The target is a response regulator receiver domain-containing protein from Hyphomicrobiales: MRILVVEDDPLIREFVVDALREEGHQVIHAADGEEALAWCKRKVAEVLVTDVKLPGKIDGWQIAEQCREHDPRLPVIYATGFSPVTPRPVAGSLVLQKPYHPDQVVAAIREMTGRKR

The starting binder is an antibody Fv: VH: QVQLVQSGAEVKETGESLNISCKVSGNPSLSRSISWVRQMPGNGLEWMGRIRPYYGSPNYRPSFQGHVTISADKSTSTAYLQWRSLKASDTAMYYCARPTKAEINGTEIVAQFAIWGQGTMVTVSS VL: EIVMTQSPLTLPVTPGAPASISCRSSQSLLLSDGKNLLDWYLQKPGQSPQLLIYLASNRLSGVPDRFSGSGSGTDFTLKISRVEAEDVGVYYCMQFFDGRDFGQGTRLEIK

Backbone model:
Amino acid sequence: MRILVVEDDPLIREFVVDALREEGHQVIHAADGEEALAWCKRKVAEVLVTDVKLPGKIDGWQIAEQCREHDPRLPVIYATGFSPVTPRPVAGSLVLQKPYHPDQVVAAIREMTGRKR
Amino acid sequence: QVQLVQSGAEVKETGESLNISCKVSGNPSLSRSISWVRQMPGNGLEWMGRIRPYYGSPNYRPSFQGHVTISADKSTSTAYLQWRSLKASDTAMYYCARPTKAEINGTEIVAQFAIWGQGTMVTVSS
Amino acid sequence: EIVMTQSPLTLPVTPGAPASISCRSSQSLLLSDGKNLLDWYLQKPGQSPQLLIYLASNRLSGVPDRFSGSGSGTDFTLKISRVEAEDVGVYYCMQFFDGRDFGQGTRLEIK
């Protein structure tokens, strides 16, 4: 599947990307919300995996909401730590608590998509 | 450039413990998995499980869960396969293997088990 | 667990002749993007396995073009257009759609 991964930490991004690619996924990655939204406009992603807290003005809640405007049924997985912002997950999304193992992201995608047959 | 170097052959008796190793040389990524693959005498290949050295939590094929322990030392880029108490049926060749990057039409993908260790023969007499 | 079934289990071939090895999976290995999560490996006598074909049809760099992979879903084929002496060994398919499962292997022999 084509997966959009939004993560600003280059080491954590590499680890998540590697884990997803080992399961046969295509991975598009972004370091911030501006880059992520540019990908969402192209409607190339089948799943969104996003960190909640990101550099700049755009957080993971906003990314998911705006990507859902272009693709209302887009599966969304959030990675969250401590945040003073009130959570507002999109309908049917999953939330992973930091710290997480990249294989938890793999498992979450399998659960949400059923590895379309 | 990246190579997997395994520890030497072992001759053991039933009930003994064993720890065999697979060291990644070169400039390895700690996020890439290292898998263990068993080959019993005269038989095919069996995937046993894998580990990502940075994280240290293994994934097992269910039939191997609880029978072996897979671990890693990220500071040395080394994966381990361990038995608490060997059985004669553990006599086999053990390989480690890991993926590498590849591309198809400009899209980055991962080629499974593109790099293999030389194997560690384990012989367990009763 | 996905059961991987290879045929034949032993394949004697005259040098220069073509060879064909079948691999069948108990479940579809086809992803929504058209990729089949199946690899082919060769283990030559006394050696570690080596990857030949990834994602059903892609030759790894350095693999001779006489090797080709095809198929989709549950049925896959590895072909060798003209068998050479160095091709002797055991060929395995492997799925990675859910976990990792190898086929039982096909022993290629020169007769």

The site centers on the target helix carrying Glu14, Phe15, Asp18, Ala19, Arg21, Glu22 and Glu23. The heavy chain covers this mostly acidic face and target His101 to Asp103, while the light chain reaches target Gly24 and the basic C-terminus. Numbering is sequential along each chain, not by an antibody scheme. All structures and binding outcomes here are computed, not measured.

## Trial 1: heavy-chain R32S

Heavy-chain Arg32, in CDR-H1, forms a salt bridge with target Asp18. The predicted result of R32S is no real difference in affinity, so the starting design remains the running best. Serine only grazes target Glu22, but heavy-chain Leu30 now meets target Phe15, which may offset the lost bridge.

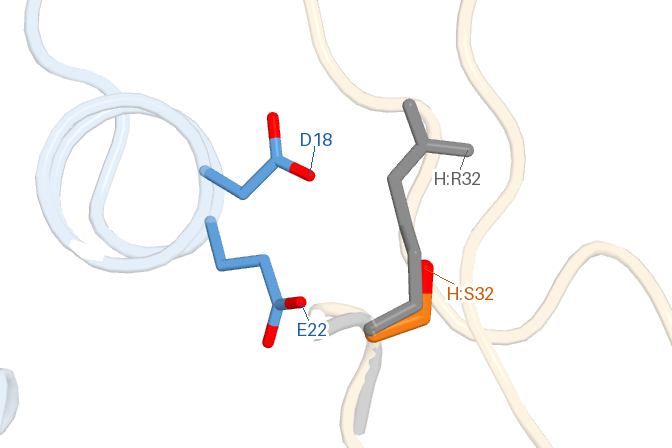
Heavy-chain R32S, with the old side chain gray, the new one orange, and target Asp18 and Glu22 blue. Throughout, dashed lines are the polar contacts of just the one model drawn; only those that persist from model to model count as bonds in the text.

## Trial 2: heavy-chain L30I/V110M

Heavy-chain Leu30 (CDR-H1) has no stable contact, and Val110 (CDR-H3) rests against target Arg21 and Glu22. Compared with the running best, L30I/V110M is predicted to enhance affinity, and both changes are carried forward. Isoleucine packs against target Phe15, while the longer methionine adds target Asp18 to valine's contacts. The extra packing probably outweighs salt bridges lost elsewhere, to target Asp103 and Arg110, though neither change can be credited alone.

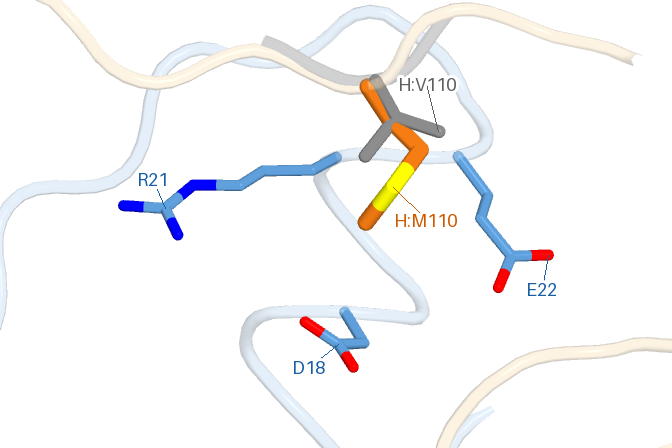
Heavy-chain V110M with target Asp18, Arg21 and Glu22.

## Trial 3: heavy-chain S33N/R50Y

Heavy-chain Ser33 (CDR-H1) hydrogen-bonds to target Glu22 through backbone and side chain, and heavy-chain Arg50 (CDR-H2) pairs with target Glu22 and Glu23. S33N/R50Y is expected to weaken binding and is dropped. Asparagine keeps a hydrogen bond to Glu22, and tyrosine bonds to target Asp103. These neutral contacts probably cannot replace a positive charge beside two carboxylates.

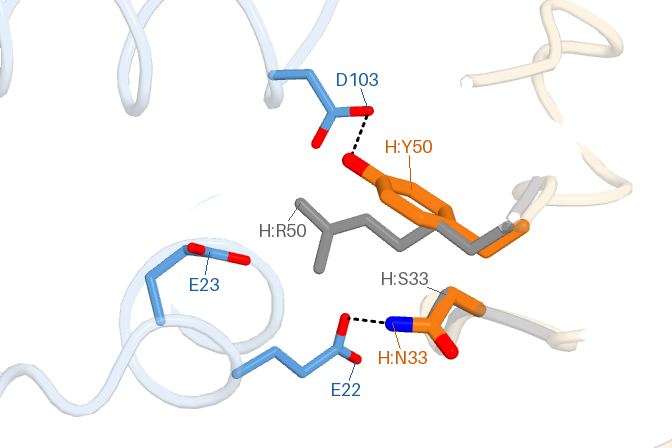
Heavy-chain S33N/R50Y with target Glu22, Glu23 and Asp103.

## Trial 4: heavy-chain S31P

Heavy-chain Ser31 (CDR-H1) lies against target Glu14, Phe15 and Asp18, hydrogen-bonding to the last. Swapped into the running best, S31P impairs modelled binding and is not kept. Proline only brushes Phe15, and heavy-chain Ser29 and Ser33 also lose hydrogen bonds. Its ring, which offers no donor, likely distorts the loop.

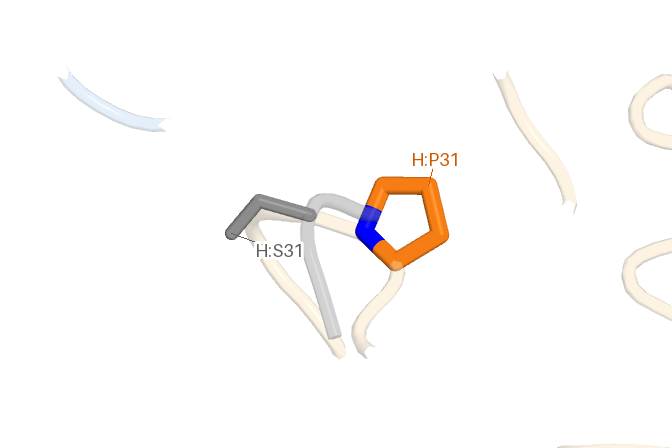
Heavy-chain S31P, with the old binder laid onto the new pose and no target residue near enough to draw.

## Trial 5: heavy-chain K101H

Heavy-chain Lys101 (CDR-H3) sits near target Arg21, another positive charge. Should K101H be adopted, the target is predicted to be held about as tightly, so lysine stays. Histidine makes no lasting contact. The repulsion it removes is probably minor.

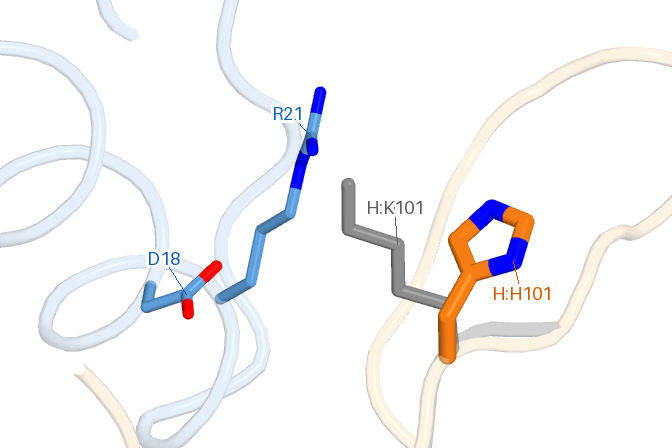
Heavy-chain K101H with target Asp18 and Arg21.

## Trial 6: light-chain L60A

Light-chain Leu60 (CDR-L2) has no regular contact with the target. Put simply, L60A leaves predicted binding much as before, and it is not retained. Alanine makes no contact either, suggesting that the position lies outside the interface.

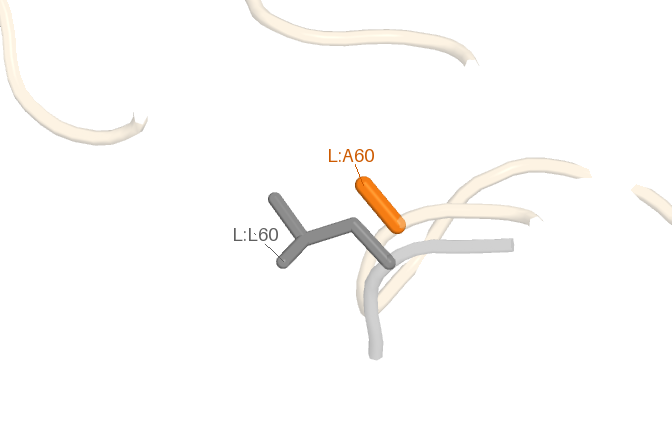
Light-chain L60A, with no target residue near enough to draw.

## Trial 7: heavy-chain T107V

Heavy-chain Thr107 (CDR-H3) rests on target Gln26. The computed result of T107V is essentially unchanged affinity, and threonine stays. The similarly shaped valine keeps the contact, so the hydroxyl appears dispensable.

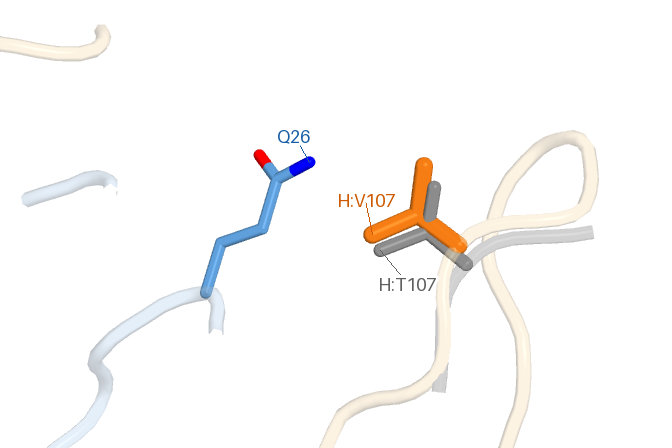
Heavy-chain T107V with target Gln26.

## Trial 8: heavy-chain I30L/R52A

Heavy-chain Ile30 touches target Phe15, while heavy-chain Arg52 (CDR-H2) lies over target Ala19 and forms salt bridges with Glu22 and Asp103. Compared with the running best, I30L/R52A is predicted to reduce affinity sharply and is discarded. Leucine scarcely reaches Phe15, and alanine keeps none of arginine's contacts. Losing a link between two acidic parts of the target is the likely main cause, although the reversion to leucine may contribute.

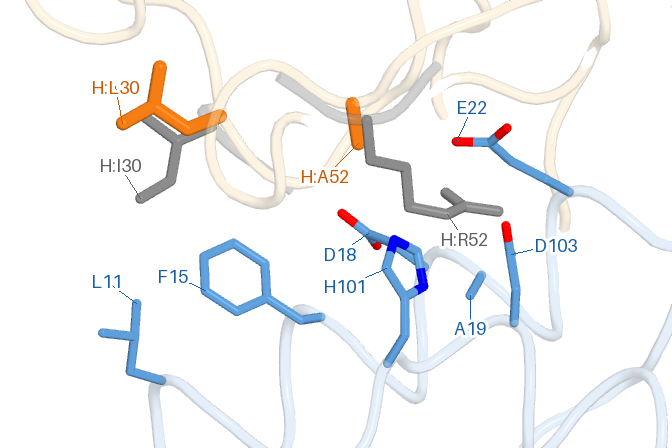
Heavy-chain I30L/R52A with target residues including Phe15, Ala19, Glu22 and Asp103.

## Trial 9: heavy-chain R52N/T107H

Heavy-chain Arg52 bridges target Glu22 and Asp103, and heavy-chain Thr107 touches target Gln26. R52N/T107H is expected to weaken binding and is set aside. Asparagine merely grazes target Phe15, while histidine adds a hydrogen bond to Gln26. As with alanine, the missing reach and charge at position 52 are the probable cause, though again the change is not isolated.

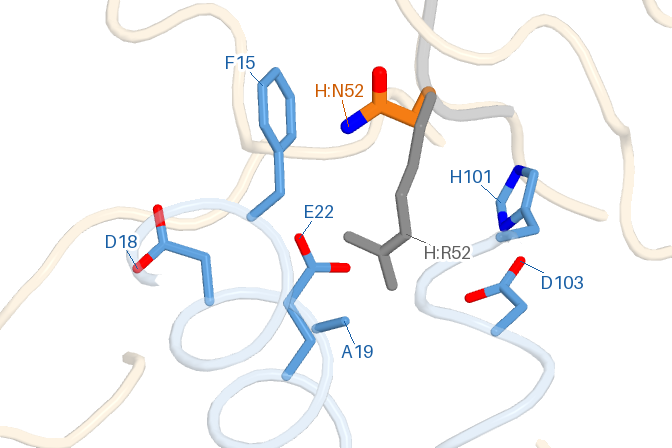
Heavy-chain R52N with target residues including Phe15, Ala19, Glu22 and Asp103.

## Trial 10: heavy-chain M110K/light-chain D33W

Heavy-chain Met110 spans target Asp18, Arg21 and Glu22, and light-chain Asp33 (CDR-L1) skims target Met1 and Gln26. Swapped into the running best, M110K/D33W impairs predicted binding and is dropped. Tryptophan covers target Met1, His25 and Gln26 and bonds to the Gly24 backbone. Lysine keeps methionine's contacts and gains a salt bridge to Asp18, but heavy-chain Arg32 loses its own. Lysine's charge beside Arg21, or tryptophan's bulk, may cost more than the new contacts return.

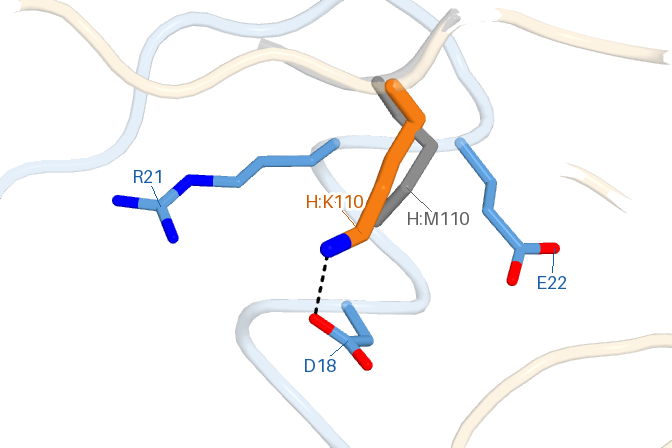
Heavy-chain M110K with target Asp18, Arg21 and Glu22.

## Trial 11: heavy-chain M110H/light-chain D33L

The same two residues change: heavy-chain Met110 on the target helix, and light-chain Asp33 near target Met1 and Gln26. With M110H/D33L, the target is predicted to be held about equally tightly, so the running best stands. Histidine preserves the packing and hydrogen-bonds to target Asp18, while leucine meets target Met1, Arg2 and Gln26. Position 110 may accept other large, mostly neutral residues, unless the two changes cancel.

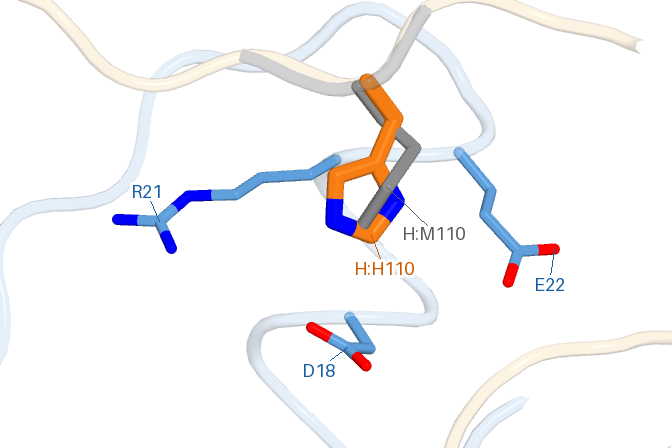
Heavy-chain M110H with target Asp18, Arg21 and Glu22.

## Trial 12: heavy-chain Y55N

Heavy-chain Tyr55 (CDR-H2) nestles among target Phe15, His101 and Pro102. Put simply, Y55N is predicted to make the binder stick less tightly, and tyrosine stays. Asparagine loses Phe15 and hardly reaches the other two. This cluster of rings appears to need a broad packing surface.

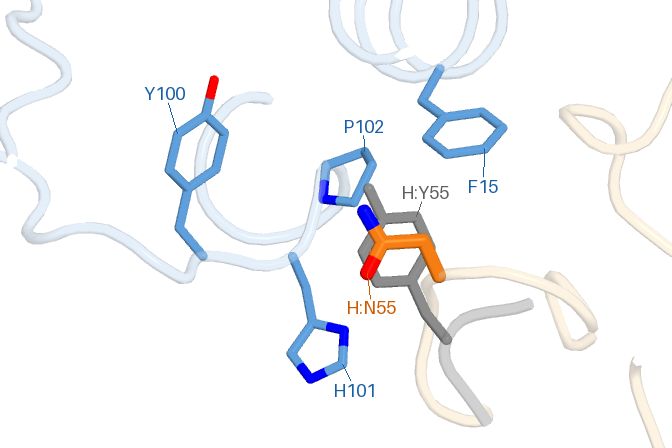
Heavy-chain Y55N with target Phe15, Tyr100, His101 and Pro102.

## Trial 13: heavy-chain R32Y/Y55H

Heavy-chain Arg32 pairs with target Asp18, and heavy-chain Tyr55 occupies the same ring cluster. The modelled result of R32Y/Y55H is a loss in affinity, and neither change is kept. The new tyrosine touches Asp18 without a salt bridge, and histidine retains all three ring partners. Since R32S is tolerated in trial 1, the smaller, more polar ring at 55 may be responsible, but bulk at 32 cannot be excluded.

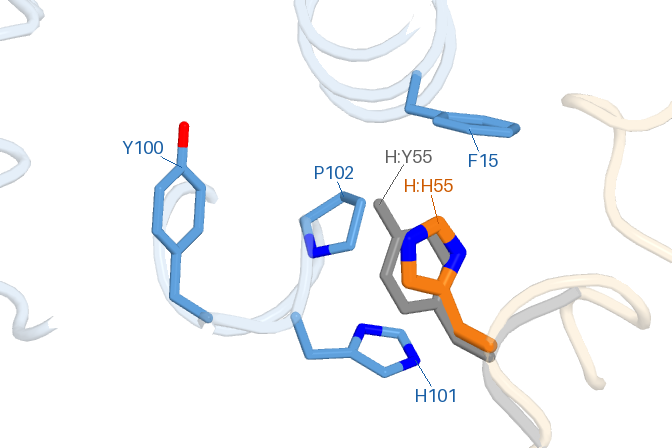
Heavy-chain Y55H with target Phe15, Tyr100, His101 and Pro102.

## Trial 14: light-chain K35N

Light-chain Lys35 (CDR-L1) has only marginal contact with target Gly24 and Gln26. Compared with the running best, K35N is predicted to enhance affinity and is carried forward. Asparagine itself just brushes Gln26, but light-chain Asp33 now hydrogen-bonds to that residue and to the target Met1 backbone. Heavy-chain Ser31 also gains a bond to target Glu14. The benefit seems indirect, perhaps because removing lysine frees the nearby aspartate to face the target.

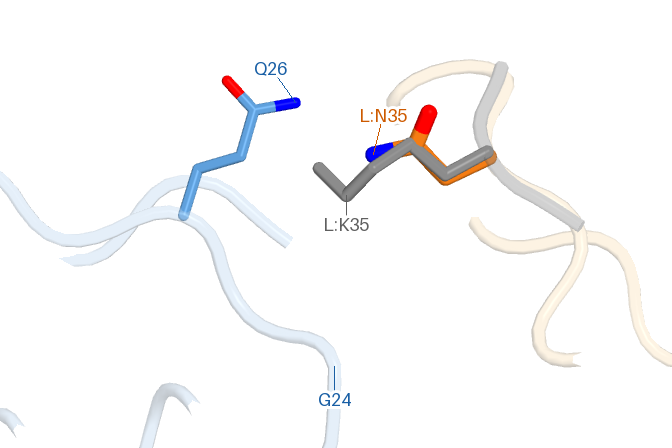
Light-chain K35N with target Gly24 and Gln26.

## Trial 15: heavy-chain E108P

Heavy-chain Glu108 (CDR-H3) forms a salt bridge with target Arg21. E108P is expected to leave binding about unchanged and is not adopted. Proline packs against Arg21 instead, which suggests that the bridge is replaceable.

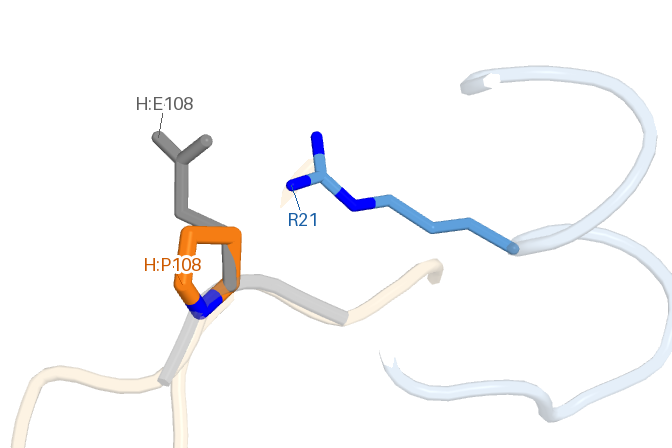
Heavy-chain E108P with target Arg21.

## Trial 16: heavy-chain S33G/light-chain L37A

Heavy-chain Ser33 hydrogen-bonds to target Glu22, and light-chain Leu37 (CDR-L1) covers target Gly24. Swapped into the running best, S33G/L37A impairs computed binding and is dropped. Glycine keeps only the backbone bond, alanine loses Gly24, and nearby light-chain contacts rearrange. The missing hydroxyl, the lost packing or both could account for the decline.

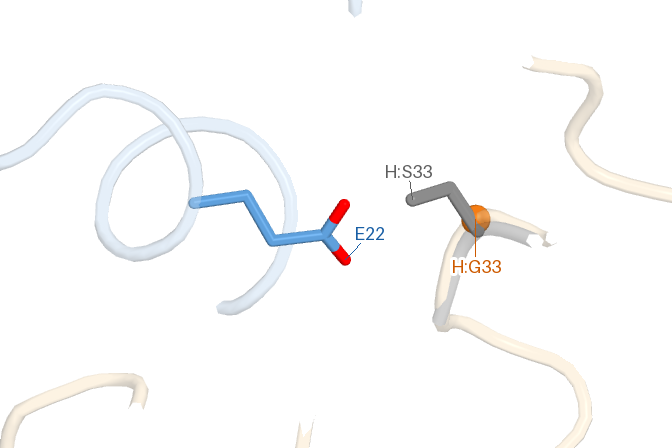
Heavy-chain S33G with target Glu22.

## Trial 17: light-chain L31A

Light-chain Leu31 (CDR-L1) leans on target Arg115. Should L31A be adopted, the target is predicted to be held about as tightly, so leucine stays. Alanine touches target Arg117, light-chain Asp98 pairs with Arg115, and light-chain Phe97 loses its backbone hydrogen bonds. The target's tail seems to accommodate comparable arrangements.

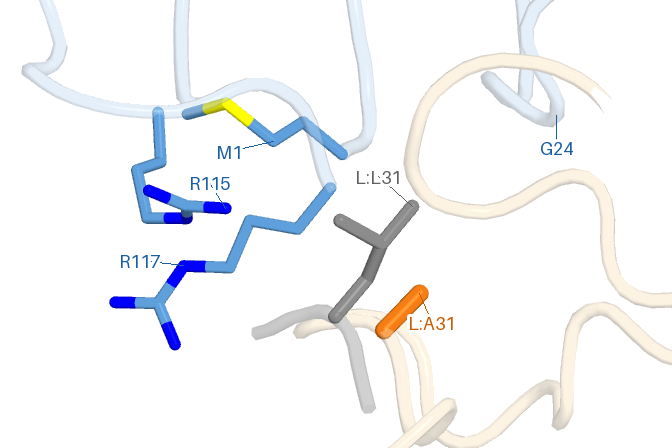
Light-chain L31A with target Met1, Gly24, Arg115 and Arg117.

## Final design

The overall best carries heavy-chain L30I/V110M and light-chain K35N, and is predicted to bind far better than the start: VH: QVQLVQSGAEVKETGESLNISCKVSGNPSISRSISWVRQMPGNGLEWMGRIRPYYGSPNYRPSFQGHVTISADKSTSTAYLQWRSLKASDTAMYYCARPTKAEINGTEIMAQFAIWGQGTMVTVSS VL: EIVMTQSPLTLPVTPGAPASISCRSSQSLLLSDGNNLLDWYLQKPGQSPQLLIYLASNRLSGVPDRFSGSGSGTDFTLKISRVEAEDVGVYYCMQFFDGRDFGQGTRLEIK

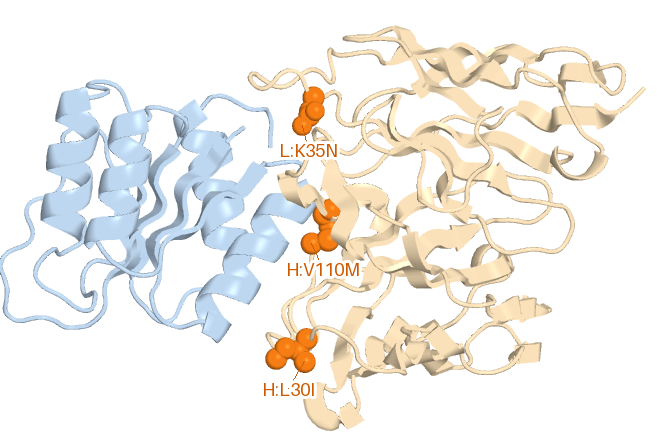
The final complex, with the target pale blue, the binder pale orange, and side chains that differ from the start as orange spheres.

## What the target wants

The predictions favor positive charge and hydrogen-bond donors around the target's acidic residues. Heavy-chain Arg50 and Arg52 together engage target Glu22, Glu23 and Asp103, while heavy-chain Ser31 and Ser33 fit closely against target Glu14, Asp18 and Glu22.

They also favor close packing: a large aromatic at heavy-chain 55 against target Phe15, His101 and Pro102, and the combination of isoleucine at heavy-chain 30 with a long, neutral side chain at 110. At light-chain 35, asparagine is preferred to lysine. Heavy-chain 101, 107 and 108 and light-chain 31 and 60 tolerate the single changes tried, without predicted gain.

The predictions argue against proline at heavy-chain 31 and a small polar residue at 55. Less certainly, because the evidence comes from paired changes, they disfavor replacing heavy-chain Arg50 or Arg52, trimming heavy-chain Ser33 together with light-chain Leu37, and combining heavy-chain Lys110 with light-chain Trp33.